# Mutations at the interface of a minibinder for xanthine phosphoribosyltransferase

The target was xanthine phosphoribosyltransferase from Alphaproteobacteria.

Target sequence: MSELRTDVVDHHVNWLQVHQDGKSLVRKLIGKSEWKGIIAVTRGGLVPAAIIAREMEIRRIDTLCIATYDKQFIGDVNIIKKPDEAVADGGEGWLMIDDLVDTGTTMKTARDFLPKCHVATVYAKPEGIPYVDTFVHEVPQNHWVFFPWDTEPQYVAPLAESPSDAA

Starting binder sequence: HMTPVQIRAIAFYAYFMLKNGINPDLAKRLLAGLEKVVKEGVKYESPKEFFKAQGVTEAEIKAFIRVFDRQR

A model of the two together, with the target as the first chain:
């Protein structure tokens, strides 16, 4: 059996779970600091950041905009836009929010210019845990997490209207 | 050298591609190459050098990166 073999497990998260887990993250963050603002890691961090901003009454919201570039490889991060205000003092008092940390590559890269920010995610995989300060749930490394904003709801016809399904 | 994390991550994404029927020939080539790295001690300085050695085209690299971009 190959030592590289891994069973990929689909791990679906729905909107209710995201909302509830976002509130759980707030409960872990409330009182830890006098937060200056939130940095949402785009795009997945935008939804949790909105929940956190509302629940913690934080109006100052900025973004770290990232993408994988066509000539970069696994483990590389392309920074499209930095949160300039937070970068000016190394991120002190800023709360960086993402949906998931997997291998920690994004957070390693962000630490080069935000060494003092507090990093929080909803989910963390074991390889990524060393790179986050706060998270709600640990998820196994072999899970492929499907967030609701990455999957669209699909109309499913009633059985009476779908002859193939009614058979 | 490629790190153990990078090797595992490439394998994980290749198996995701196989499971979902996304570019399965590329996934198989990547897994075969990784077997040589792990079992035979073949060395590459980076994932880029690894992909090049497997004959991966620029278009295939872009497709693989899109799959990888969903999990960071």
């Amino acid at each position: 059996m190959s030592e590289l073999r891994t069973d990929v497990v689909d791990h679906h998260v729905n909107w209710l779970q995201v909302h509830q887990d976002g509130k759980s993250l707030v409960r872990k963050l409330i009182g830890k600091s006098e937060w200056k603002g939130i940095i949402a890691v785009t795009r997945g961090g935008l939804v949790p950041a909105a929940i956190i901003a509302r629940e913690m009454e934080i109006r100052r919201i900025d973004t770290l905009c990232i993408a994988t570039y066509d000539k970069q490889f696994i483990g590389d991060v392309n920074i499209i836009k930095k949160p300039d205000e937070a970068v000016a003092d190394g991120g002190e008092g800023w709360l960086m929010i993402d949906d998931l940390v997997d291998t920690g590559t994004t957070m390693k890269t962000a630490r080069d210019f935000l060494p003092k920010c507090h990093v929080a995610t909803v989910y963390a995989k074991p390889e990524g845990i060393p790179y986050v300060d706060t998270f709600v749930h640990e998820v196994p490394q072999n899970h492929w997490v499907f967030f609701p904003w990455d999957t669209e709801p699909q109309y499913v016809a009633p059985l009476a209207e779908s002859p193939s399904d009614a058979a | 050298h490629m790190t153990p994390v990078q090797i595992r991550a490439i394998a994980f994404y290749a198996y995701f591609m196989l499971k979902n029927g996304i570019n399965p020939d590329l996934a198989k080539r990547l897994l075969a190459g990784l077997e040589k790295v792990v079992k035979e001690g073949v060395k590459y300085e980076s994932p880029k050098e690894f992909f090049k050695a497997q004959g991966v085209t620029e278009a295939e690299i872009k497709a693989f990166i899109r799959v990888f971009d969903r999990q960071r």

All structures and binding outcomes described here were computed, and none was measured.

## Helix 1 and the neighbouring helices

Trial 1 applied V5->M/F12->Y to the starting binder, the first working design. In helix 1, V5 lay against target T103 and E127, and F12 sat among target T6, V8, N142 and W144. The variant was predicted to bind far worse, and no reliable bound structure emerged. The tyrosine hydroxyl or the longer methionine may have crowded a close fit, but their effects could not be separated.

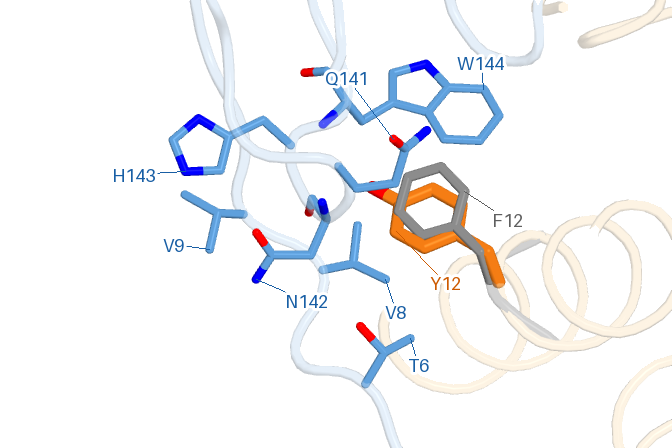
F12->Y overlaid on the earlier pose, with the old side chain gray, the new one orange and target residues, including T6, V8, N142 and W144, blue. These views use one predicted model apiece and draw its polar contacts as dashes; the text follows the consensus of the predictions, so the two can differ.

Trial 2, F12->H/E35->F, changed the same phenylalanine along with E35, which met target L4 from helix 2. It ranked far lower and could not be placed on the target with confidence. Histidine is more polar than phenylalanine and may have suited target V8 and W144 poorly, although the helix 2 mutation could also have been responsible.

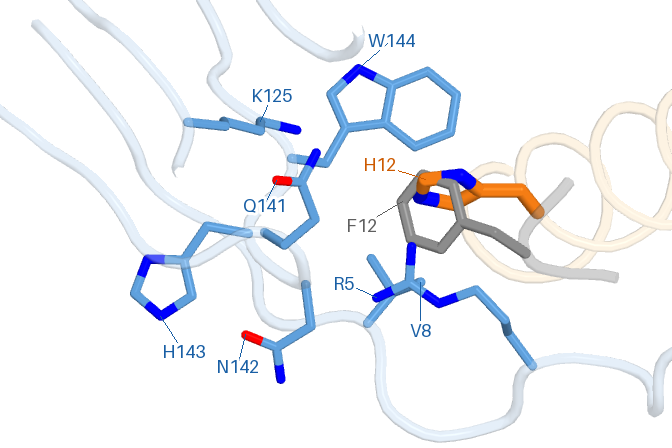
F12->H with target V8, N142, H143 and W144.

In trial 3, Q6->T/F51->D replaced a helix 1 glutamine that grazed target I74 and a helix 3 phenylalanine that rested on target F73. The pair came out far behind in the prediction, leaving the binding geometry uncertain. The aspartate was the likelier cause, since it put a charge where two aromatic rings had met.

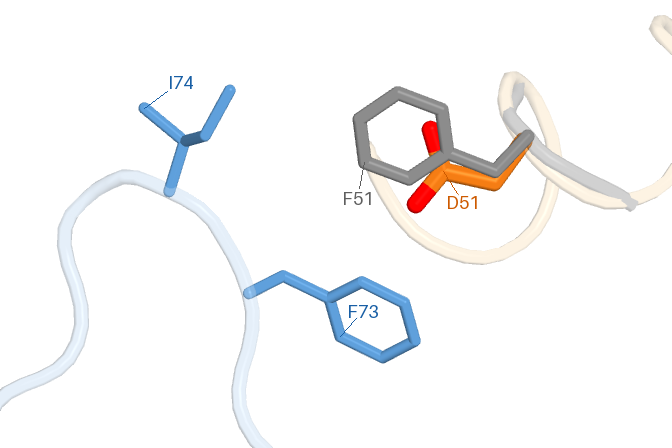
F51->D overlaid on the earlier pose, beside target F73 and I74.

## The C-terminal loop and helix 4

Trial 4 tested R72->Q at the binder's last residue, which formed a salt bridge with target D98, a backbone hydrogen bond with T103 and a hydrogen bond to T106. Predicted binding was essentially unchanged, so the working design kept R72. Glutamine made only glancing contacts, but binder D69 gained a salt bridge with target R43. Either such adjustments compensated, or the terminal arginine had contributed little.

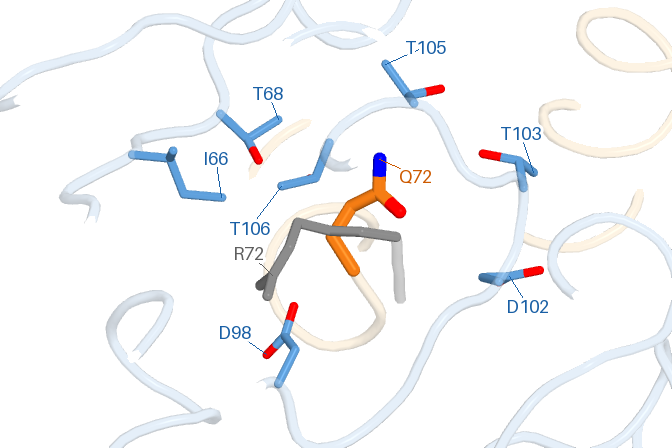
R72->Q with target D98, T103 and T106.

Trial 5, F12->W/Q71->V, enlarged the ring beside target V8 and W144 and replaced a loop glutamine that touched target W144 and hydrogen-bonded to K125 and the V145 backbone. The combination was expected to hurt binding severely, and it gave no dependable model of the complex. Tryptophan may have been too bulky, and valine cannot form side-chain hydrogen bonds.

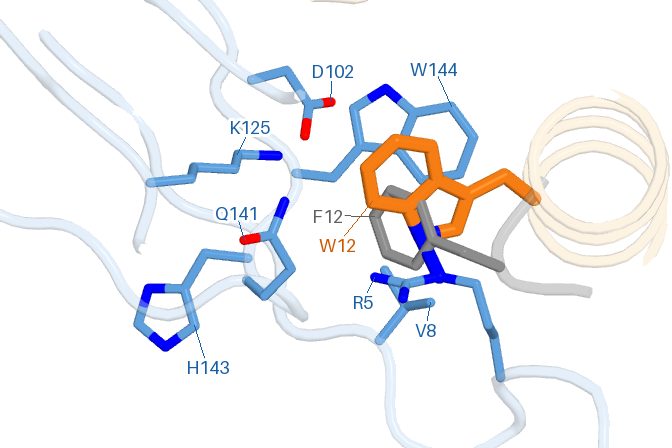
F12->W with target V8, Q141, H143 and W144.

Trial 6 placed two tyrosines in helix 4 through F68->Y/R70->Y. F68 had leaned on target I74, while R70 only brushed target W144 and D150. The variant ranked about level with the working design and was not adopted. Y68 still met target I74 and Y70 scarcely reached target W144, suggesting that neither added much.

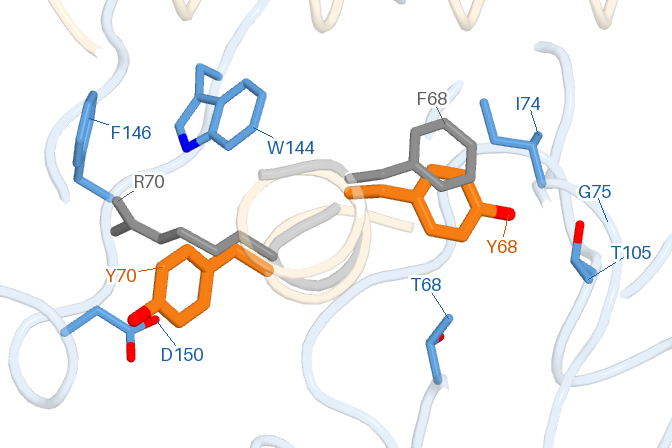
F68->Y/R70->Y with target I74, W144 and D150.

## Helix 2 and the target's N-terminus

In trial 7, K39->Q removed a charge from a helix 2 residue in marginal contact with target M1. The prediction hardly moved, and K39 stayed. Glutamine only skimmed target E3, consistent with a position on the fringe of the interface.

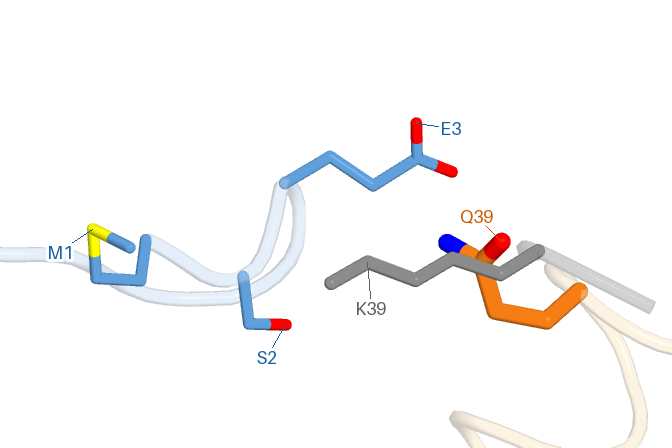
K39->Q with target M1, S2 and E3.

Trial 8 made the single mutation E35->H one helical turn away, where glutamate lay against target L4. It was predicted to diminish binding sharply, and no trustworthy bound arrangement was found. A ring may have fitted poorly here, or the negative charge may have mattered, but the contact with a leucine did not by itself explain so large an effect.

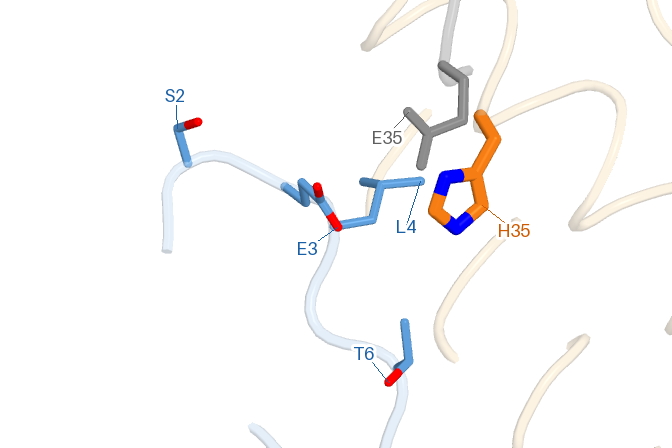
E35->H with target S2, E3, L4 and T6.

## The surfaces around target I74, W144 and P153

Trial 9, F68->L, exchanged the helix 4 ring that contacted target I74 for a smaller, branched side chain. The variant came out ahead in the prediction and became the working design. Leucine preserved the contact with I74. Elsewhere, binder F16 and N20 reached target P153, and N20 gained a backbone hydrogen bond to target Q154. Less bulk at position 68 may have let the binder settle closer to that loop.

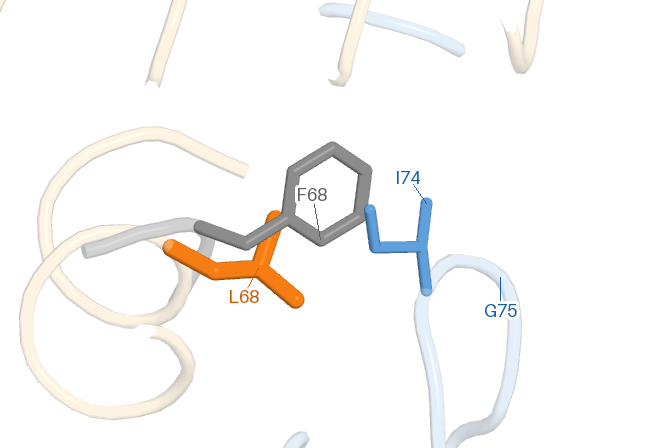
F68->L with target I74 and G75.

Trial 10 introduced Y15->A/N20->H in helix 1, where Y15 touched target T6 and N20 engaged target P153 and Q154. This design was predicted to bind better, and both mutations were carried forward. Alanine still reached T6, while histidine kept the asparagine's contacts and added a hydrogen bond to target D10. That bond plausibly helped and the tyrosine ring appeared dispensable, though neither mutation was tested alone.

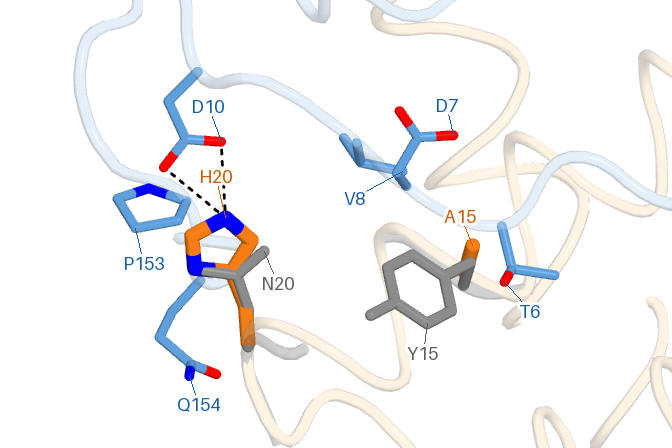
Y15->A/N20->H with target T6, D10, P153 and Q154.

In trial 11, Q71->I replaced the loop glutamine that lay against target L100 and W144 and hydrogen-bonded to target K125 and the V145 backbone. It ranked lower than the working design. Isoleucine lost these interactions and only grazed target D150. The site probably needed an amide, which can both donate and accept hydrogen bonds, to hold the loop in place.

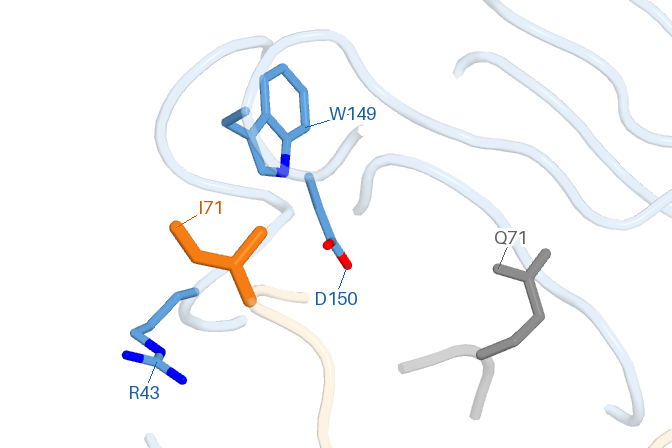
Q71->I with the earlier binder overlaid on the new pose, near target R43, W149 and D150.

Trial 12 tested F16->I in helix 1, where the ring spanned target V8, W144, F146 and P153. The variant fell far behind in the prediction. Isoleucine retained V8 and W144 but lost F146 and P153, suggesting that a short, branched side chain could not cover this broad hydrophobic patch.

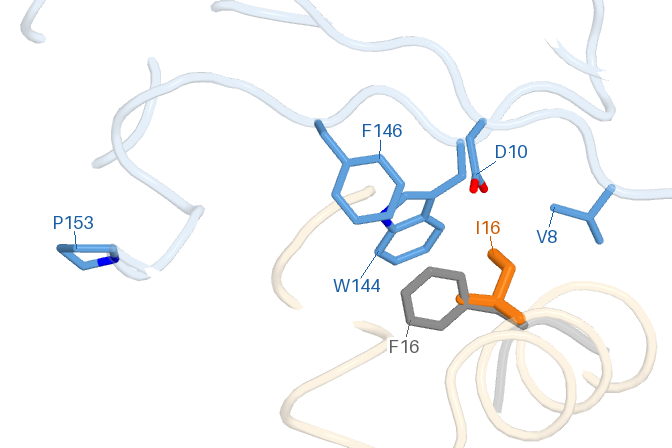
F16->I with target V8, W144, F146 and P153.

Trial 13, Y13->G, removed a helix 1 side chain that rested on target W144. The mutation was expected to hurt binding. Glycine made almost no contact with W144, and binder F16 and H20 both lost target P153. The missing aromatic surface was a likely cause, perhaps compounded by glycine's tendency to loosen helices.

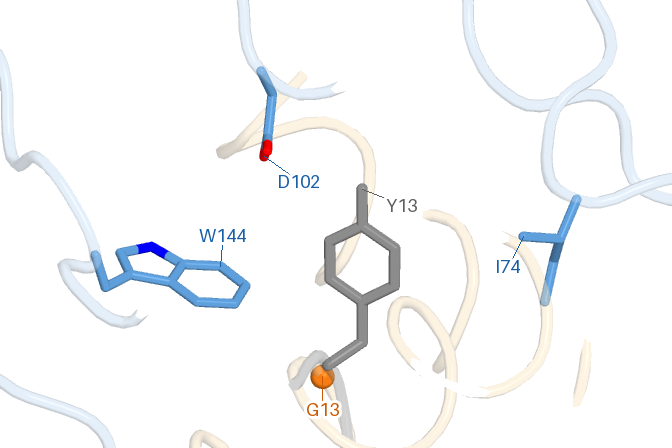
Y13->G with target I74, D102 and W144.

## The hydrophobic patches and their polar borders

Trial 14 applied L34->K/E35->D to helix 2. L34 sat against target L4, which E35 touched only lightly in this working design. The variant ranked far lower, and its position on the target could not be modelled reliably. Lysine may have disrupted the leucine pairing, while aspartate kept the charge of E35 but is shorter and less favourable in a helix.

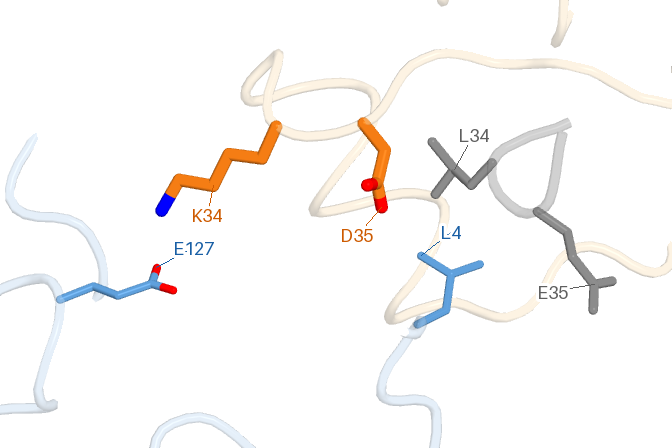
L34->K/E35->D overlaid on the earlier pose, with target L4 and E127.

Trial 15 combined V38->Y/R70->L. In helix 2, V38 contacted target S2 and L4, while in helix 4, R70 by now formed a salt bridge with target D150 and hydrogen bonds to the E152 and P153 backbone. The pair was predicted to diminish binding. Y38 met target E3 instead, and L70 lay against target W144 and Y155. These contacts may not have made up for the arginine's polar bonds or the valine's fit against L4.

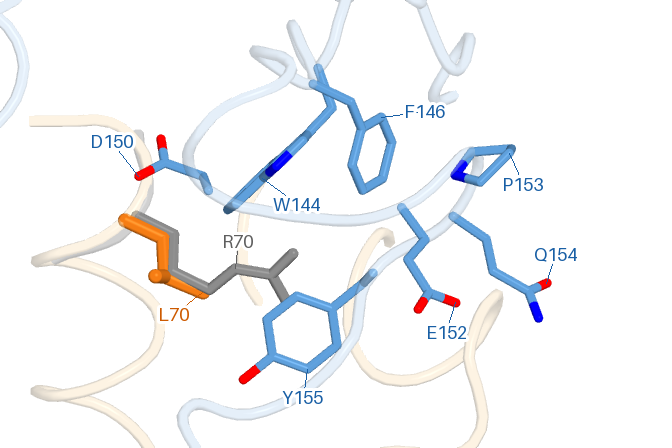
R70->L with target W144, D150, E152, P153 and Y155.

In trial 16, F16->V put a small side chain in place of the ring covering target V8, W144, F146 and P153. The variant was predicted to bind worse. Like isoleucine, valine reached only V8 and W144, again pointing to a need for the ring's breadth. The contacts did not clearly explain why valine cost less than isoleucine.

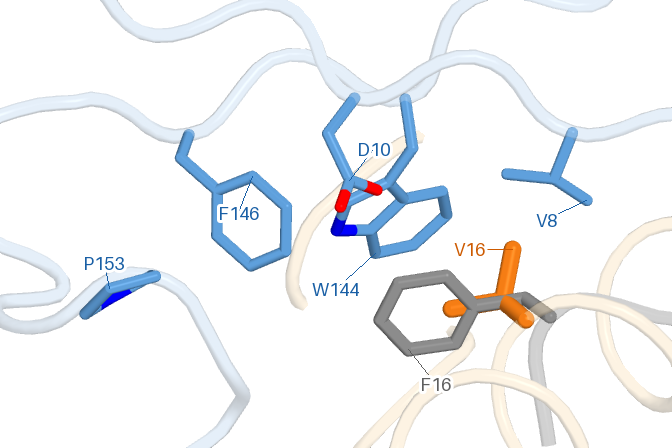
F16->V with target V8, W144, F146 and P153.

Trial 17, R8->L/L34->I, altered a helix 1 arginine salt-bridged to target E127 and the helix 2 leucine beside target L4. It came out far behind in the prediction. L8 touched target E127 and Q141 but offered no charge, and I34 still met target L4. Loss of the salt bridge seemed the likelier cause, although isoleucine's different branching could have contributed.

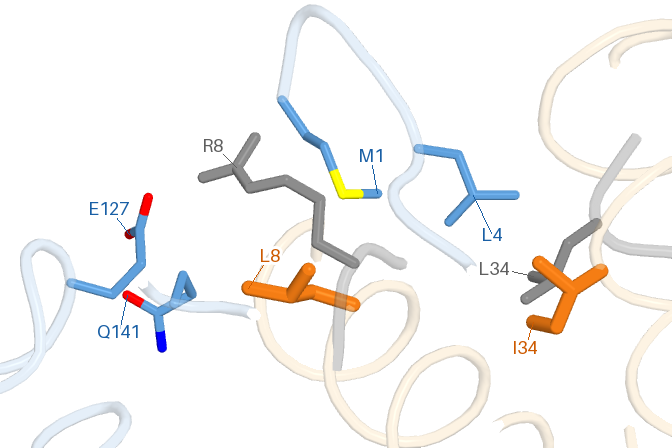
R8->L/L34->I with target L4, E127 and Q141.

Trial 18 introduced A9->S/I61->K. A9 in helix 1 had only brushed target T103, and I61 in helix 4 lay against target F73. Together the mutations were predicted to boost binding, and both entered the working design. S9 had no consistent target contact, while K61 still met F73, as lysine's long carbon chain allows. Binder P47 also gained contact with target F73, and binder R70 with target W144. A small repositioning may have helped, but neither mutation could be credited alone.

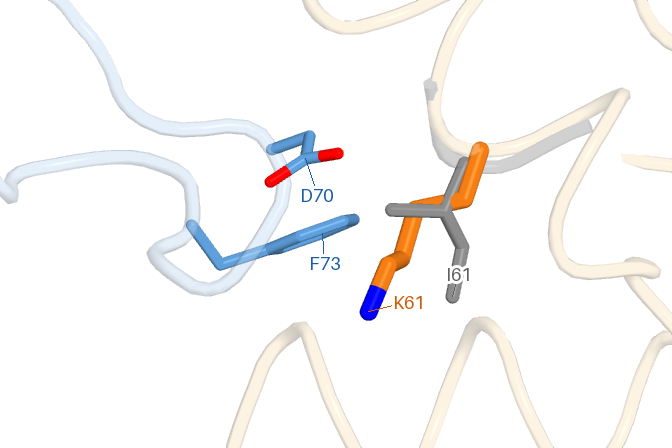
I61->K with target D70 and F73.

Trial 19 tested E35->Q/V67->W, changing the helix 2 glutamate next to target L4 and a helix 4 valine against target W144. The variant ranked far lower and was set aside. Both new residues kept those contacts, and W67 added a hydrogen bond to the target P153 backbone. However, binder V5, A11 and R70 lost their packing against target E127, L4 and W144, respectively. The bulky tryptophan may have shifted the binder, or the charge of E35 may have been missed.

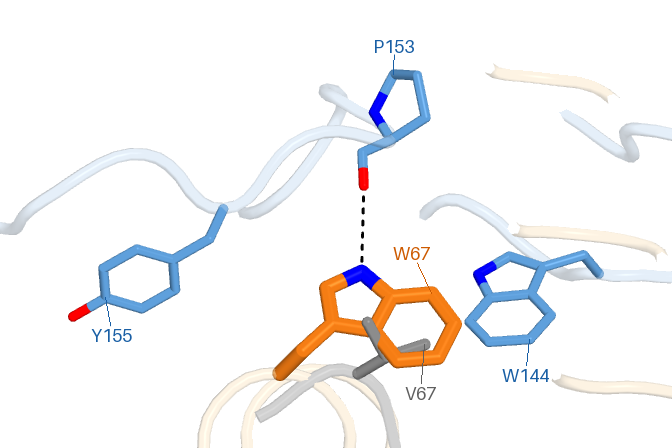
V67->W with target W144, P153 and Y155.

## The interface as a whole

The best design came from trial 18. It carried A9->S/Y15->A/N20->H/I61->K/F68->L and was predicted to bind far better than the start.

Final binder sequence: HMTPVQIRSIAFYAAFMLKHGINPDLAKRLLAGLEKVVKEGVKYESPKEFFKAQGVTEAEKKAFIRVLDRQR

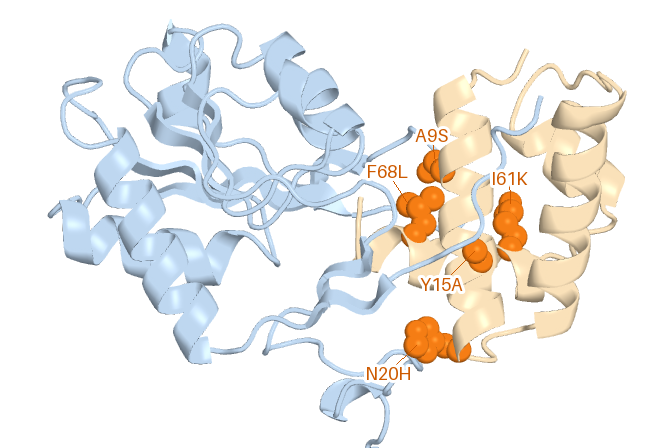
The final complex, with the target pale blue, the binder pale orange and side chains that differ from the start as orange spheres.

The predictions favoured an aromatic centre on helix 1, with binder F12, Y13 and F16 gathered around target W144 and F16 extending to target F146 and P153. On one flank, binder L34, E35 and V38 held target L4. On the other, binder F51, F64 and L68 gave target F73 and I74 hydrophobic partners, with leucine preferred to phenylalanine at 68 and lysine accommodated at 61.

The favoured polar residues each had a matching partner: binder R8 with target E127, binder K19 and H20 with target D10, binder R70 with target D150, and binder Q71 with target K125 and V145. Binder positions 15, 39 and 72 tolerated the replacements tried.

The predictions argued most directly against shrinking binder Y13 or F16, making Q71 hydrophobic, or placing histidine at 35. Every variant that altered F12 or E35 ranked far lower, although nearly all carried a second mutation. Paired mutations also suggested avoiding charge at 34 and 51, extra bulk at 38 and 67, and removal of the salt bridges made by R8 and R70.